Designing a minibinder against CheD

The target was the probable chemoreceptor glutamine deamidase CheD from Seleniivibrio.

Target sequence: MLNQSESLYLKPGEMFYADSPMVVHTVLGSCVSITMFVRRLGIGMMSHCMLPSSTESVKRGEDIMRYVDCATLYMNKVILEAGADKRETEVKLFGGSNMFTGMNEEAGVGHRNVEAALAIIKKLGYTITSSDTGGQYTRKLYFSLDTGTVYLRKISRIQGM

Starting binder: MEEVKKLDESPNGKSIRELIEEIKKEADIDKIYRYKLKDGIKVEAQAFLTKSGKIKARVRFIS

All structures and binding outcomes here are computational predictions, and none has been measured.

With F61V, the binder was predicted to grip CheD more loosely than the starting design, which remained the baseline. F61, on the binder's third strand, had nestled among the target's M15, F16, Y17, M65 and Y74. Valine kept the backbone hydrogen bond to M15 and touched both methionines, but seemed too small to reach the aromatic residues.

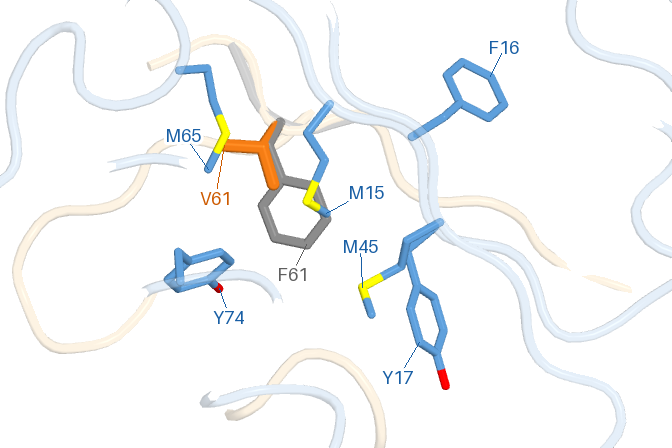
F61V near target M15, Y17, M65 and Y74, with the old side chain in gray, the new one in orange and target residues in blue. Only one of the repeated predictions is pictured each time, with dashes for its possible hydrogen bonds; a bond that most other predictions lack is treated as absent in the text.

The next mutant carried F61Y, and its predicted grip loosened greatly. No reliable binding pose emerged. Tyrosine adds only a hydroxyl, which suggests that this largely hydrophobic site had little tolerance for extra length or polarity.

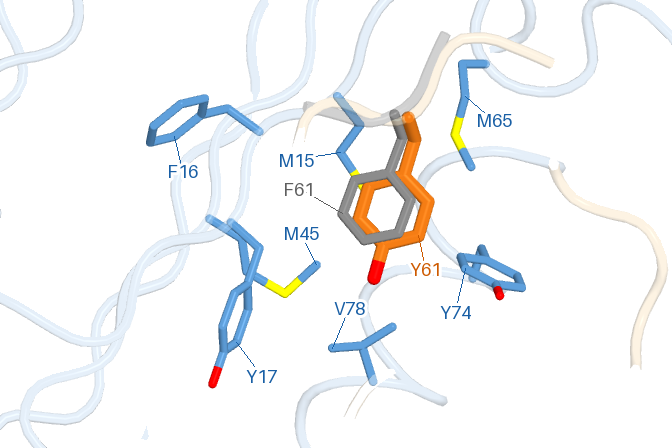
F61Y among target M15, Y17, M45, M65 and Y74.

Together, K14L, I41V and K56R favored predicted binding and became the new baseline. Binder loop position 14 had no steady contact either way, and R56 lay against the target's D19 and S20 as lysine had. On the second strand, V41 kept target Y74 but lost I64 and M65. These contacts did not explain the gain.

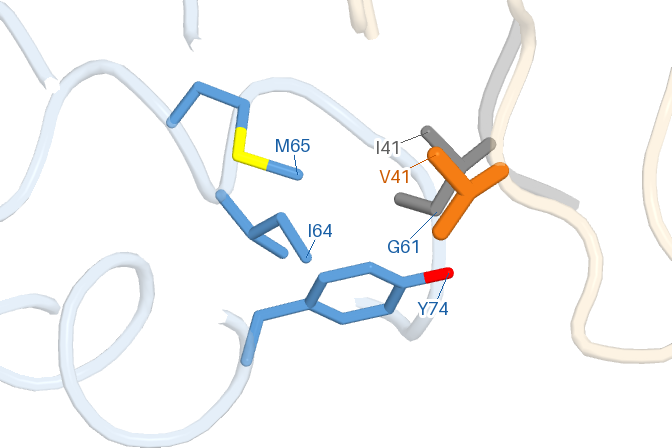
I41V beside target I64, M65 and Y74.

Once R58E and R60M were made on the third strand, the modelled grip was far looser. E58 still touched the target's F16 and M22, while M60 traded a salt bridge with target E14 for broader packing against L8, L10 and F16. Losing that bridge, or positive charge near E14 generally, may have outweighed the packing.

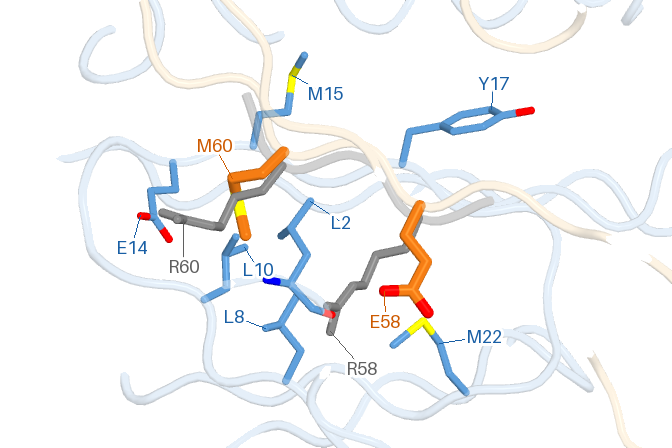
R58E and R60M near target L8, L10, E14 and M22.

Another mutant combined D39Y, R56K and S63I, which sharply loosened the predicted grip. The binder's loop residue D39 had formed a hydrogen bond to target Y74 and a salt bridge to K77, and tyrosine lost both. K56 stayed by target D19 and S20, and I63 found target G13, M65 and R66, but binder F61 slipped away from target F16 and Y17. Either set of losses could have mattered.

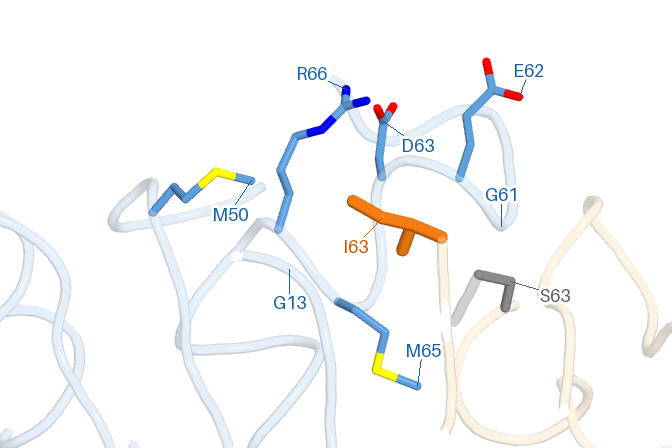
S63I beside target G13, M65 and R66.

Applied to the baseline, R17K favored computed binding and was carried forward. This second-helix position only grazed the target's E81 with either side chain. Both are positively charged, and the contacts offered no clear reason to prefer lysine.

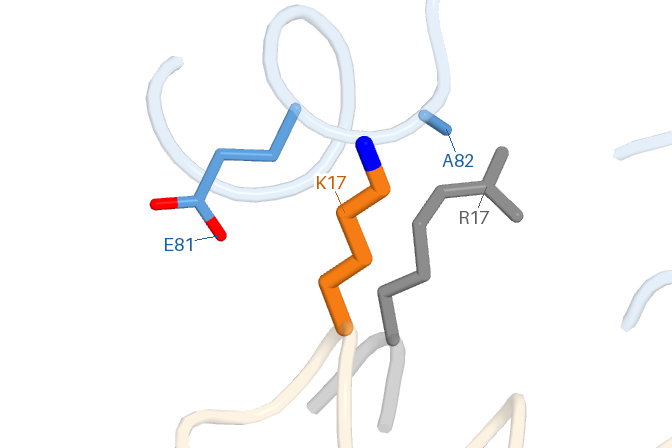
R17K near target E81 and A82.

With D39F and V41K, the binder was predicted to hold far more loosely, and it could not be placed reliably. Both original residues had leaned on target Y74. Plausibly, removing a hydrogen-bond partner while bringing a charge to a hydrophobic contact disrupted that patch.

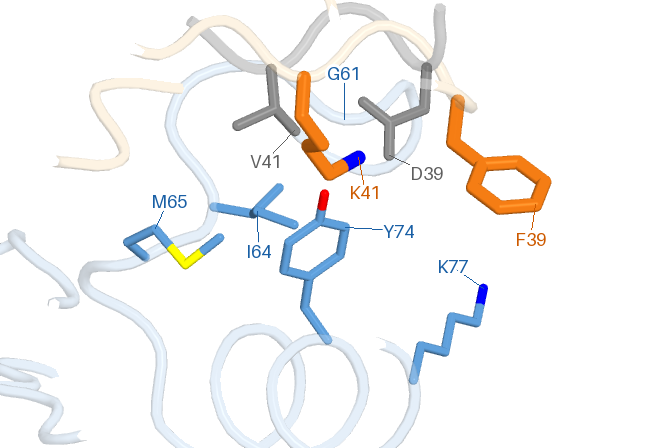
D39F and V41K near target I64, M65, Y74 and K77.

The binder was next altered by V59Y and F61E, and its predicted grip weakened drastically, leaving no dependable pose. V59 and F61 had paired through their backbones with target Y17 and M15, joining the two proteins strand to strand. Tyrosine may have crowded that seam, and glutamate was probably a poor match for the nonpolar surroundings of F61.

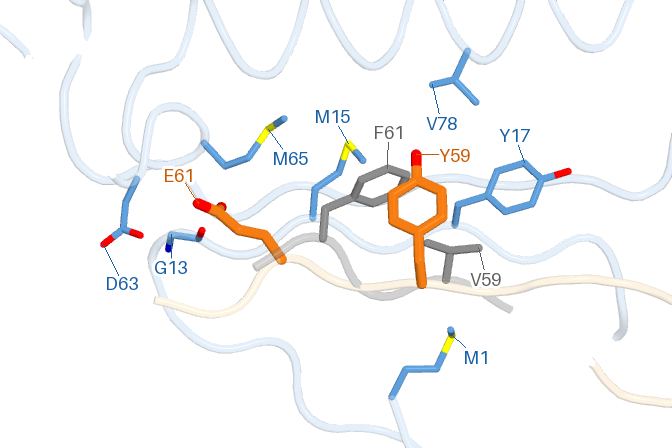
V59Y and F61E near target M15, Y17 and M65.

R56G with R58Y favored predicted binding, and both joined the baseline. Y58 kept the target's F16 and M22 and also reached L8, a hydrophobic group well suited to a ring, while G56 only brushed target S20. The pose shifted: binder I16 met target Y17 and V78, binder F48 gained target P21, and binder A57 lost its backbone bonds to target D19. The ring, the room left by glycine, or both could have been responsible.

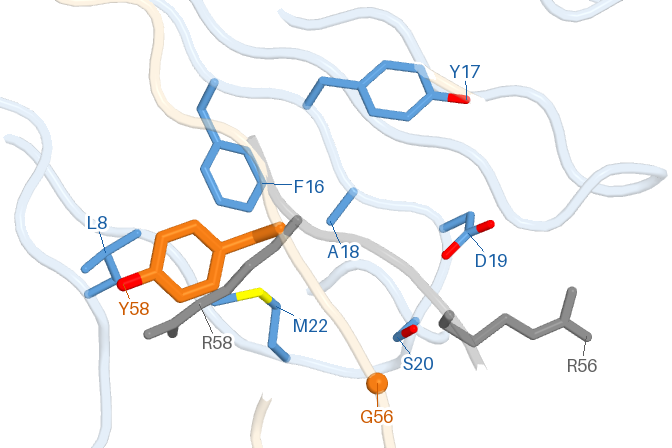
R56G and R58Y with target L8, F16, D19, S20 and M22.

Once L37M and F48D were made, the expected grip was looser than the baseline's. M37 lost a faint contact with target Y74. On the second strand, F48 had covered the target's S20, P21 and M22, whereas aspartate reached only S20. Its new hydrogen bond there apparently did not repay the lost nonpolar surface.

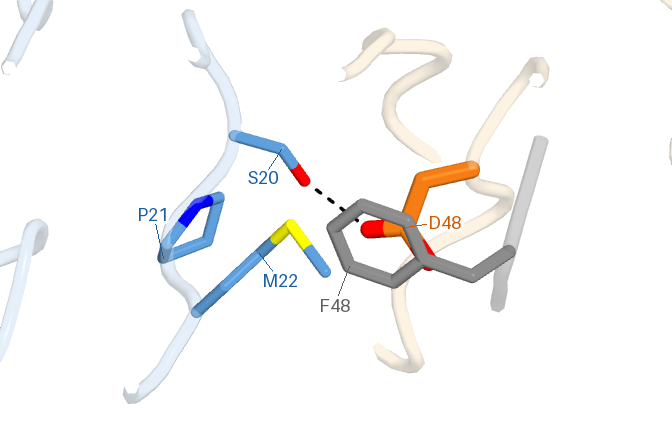
F48D against target S20, P21 and M22.

A mutant with D39E, V41L and F61N had a much weaker predicted grip. In a shifted pose, E39 exchanged the hydrogen bond to target Y74 for a salt bridge to K77, and L41 lacked a contact with target I64 that V41 had by then regained. N61 bonded to the target backbone at G13 and M15 but lost F16, Y17 and Y74, again suggesting that polar bonds were a poor substitute for the ring.

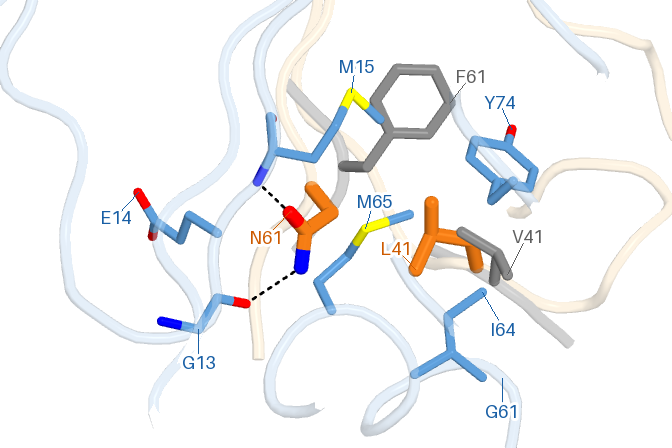
F61N and V41L near target G13, M15, M65 and Y74.

In the second helix, I20H and K24Y strongly disfavored modelled binding. H20 still rested on target Y17, though with a more polar side chain. Y24 replaced the salt bridge to target D19 with hydrogen bonds to D19 and S20. The cost could have come from the lost charge pair, the less hydrophobic contact, or both.

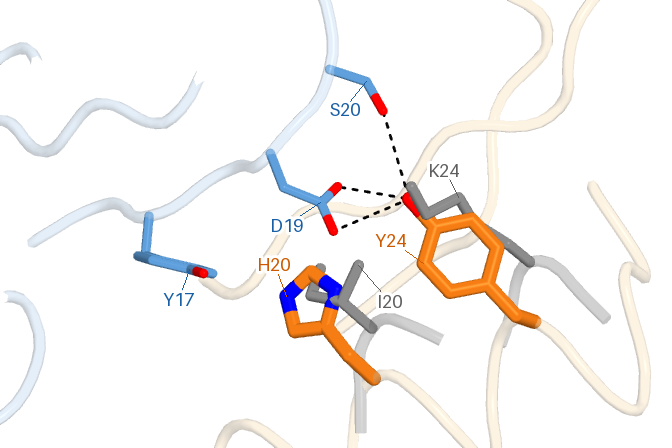
I20H and K24Y beside target Y17, D19 and S20.

With A27G, the binder was predicted to grip about as tightly as the baseline, and the mutation was not kept. Neither residue at this loop position made steady contact with CheD, consistent with the neutral result.

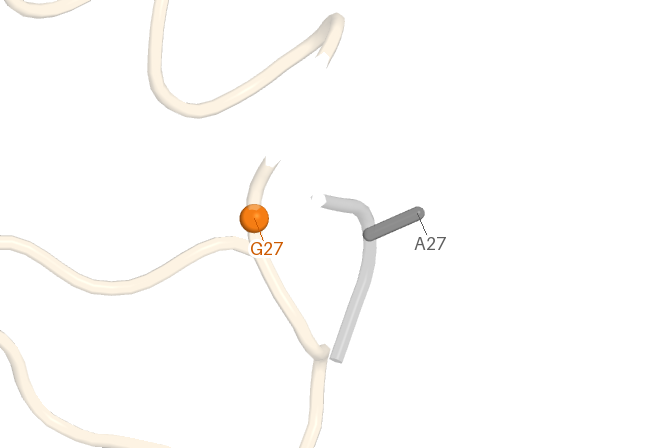
A27G, with the old binder laid onto the new pose and no target residue close enough to draw.

The combination of S15Y, Y58V and I62K loosened the computed grip. The two loop positions kept their partners, with Y15 skimming target E81 and K62 touching target E14. V58 picked up target A18 but lost L8, the pose shifted, and binder D39 left target Y74. This fitted a benefit from the ring at 58, without isolating it.

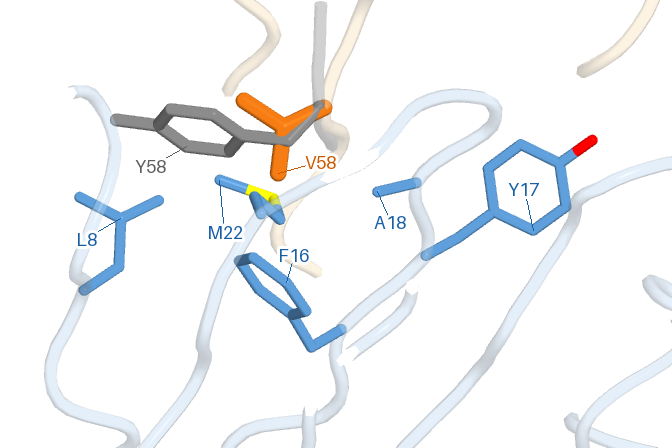
Y58V among target L8, F16, A18 and M22.

Applied together, E2Q, L37I and F61H heavily disfavored predicted binding. Binder position 2 had no steady contact, and 37 remained marginal. H61 made a hydrogen bond to target Y74 but lost F16 and Y17, making its smaller, more polar ring the likeliest cause.

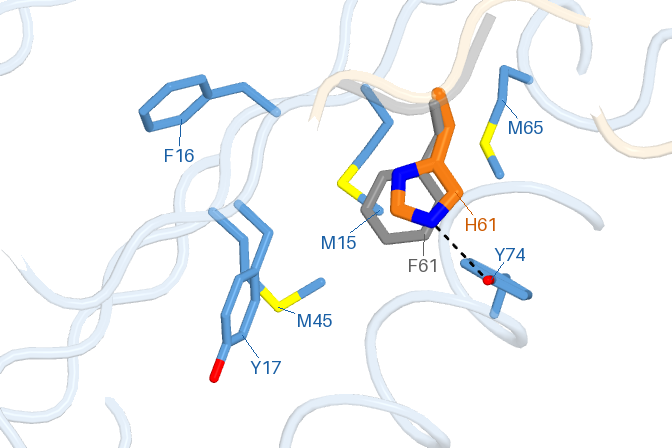
F61H among target M15, F16, Y17, M65 and Y74.

Once A57G was made, the modelled grip was about unchanged, so the baseline kept alanine. This third-strand residue switched its backbone hydrogen bonding from target S20 to D19. Because it bound through its main chain, the methyl group may have mattered little.

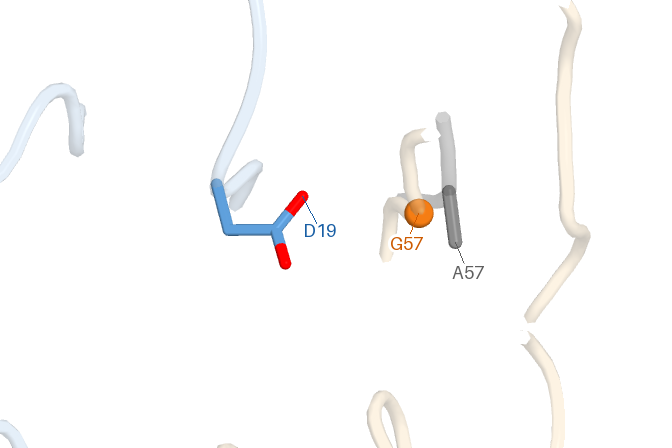
A57G beside target D19.

The binder was then altered by V4I, F48Y and G56R, which greatly loosened its predicted grip. I4 made no steady contact, and R56 settled against target S20. Y48 hydrogen-bonded to the backbone of target P21 but kept its packing only with M22, while binder A57 lost its bond to target S20. Added bulk at 48 and 56 may have spoiled the fit around this target loop.

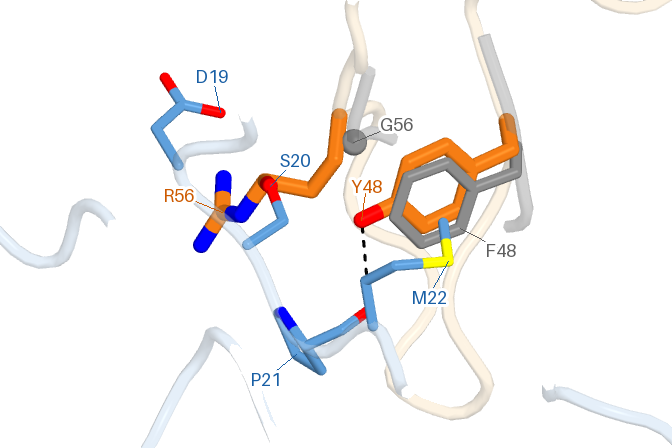
F48Y and G56R around target D19, S20, P21 and M22.

The best design carried K14L, R17K, I41V, K56G and R58Y. It was predicted to bind far better than the starting binder, with a confidently modelled interface.

Final binder: MEEVKKLDESPNGLSIKELIEEIKKEADIDKIYRYKLKDGVKVEAQAFLTKSGKIGAYVRFIS

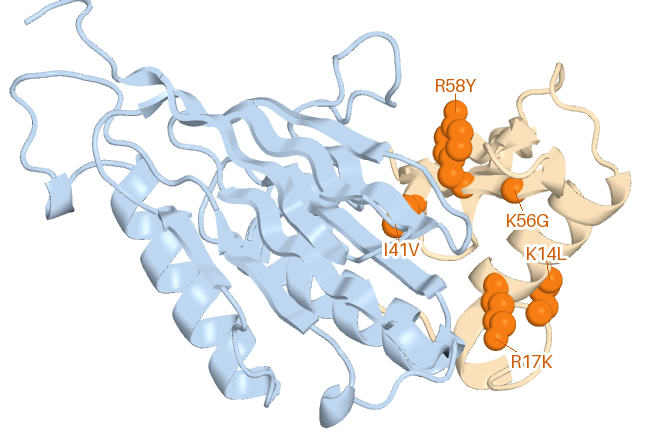
The final complex, with CheD in pale blue, the binder in pale orange and side chains that differ from the start as orange spheres.

Overall, the predictions favored a binder whose third strand paired with CheD, with the backbones of V59 and F61 bonded to target Y17 and M15. The clearest side-chain preference was phenylalanine at 61, since every mutant that replaced it fared worse. On evidence from combined mutations, they also favored tyrosine at 58 against target L8, F16 and M22, alongside glycine at 56, and phenylalanine at 48 over the target's S20 to M22 loop.

Around that core, the preferred design placed hydrophobic I16 and I20 on target Y17 and V41 on target I64, M65 and Y74. Binder D39 supplied a hydrogen bond to target Y74, and positive K24 and R60 paired with target D19 and E14. The predictions argued against smaller or more polar residues at 61, and against combinations that gave up those salt bridges or traded nonpolar packing for new hydrogen bonds.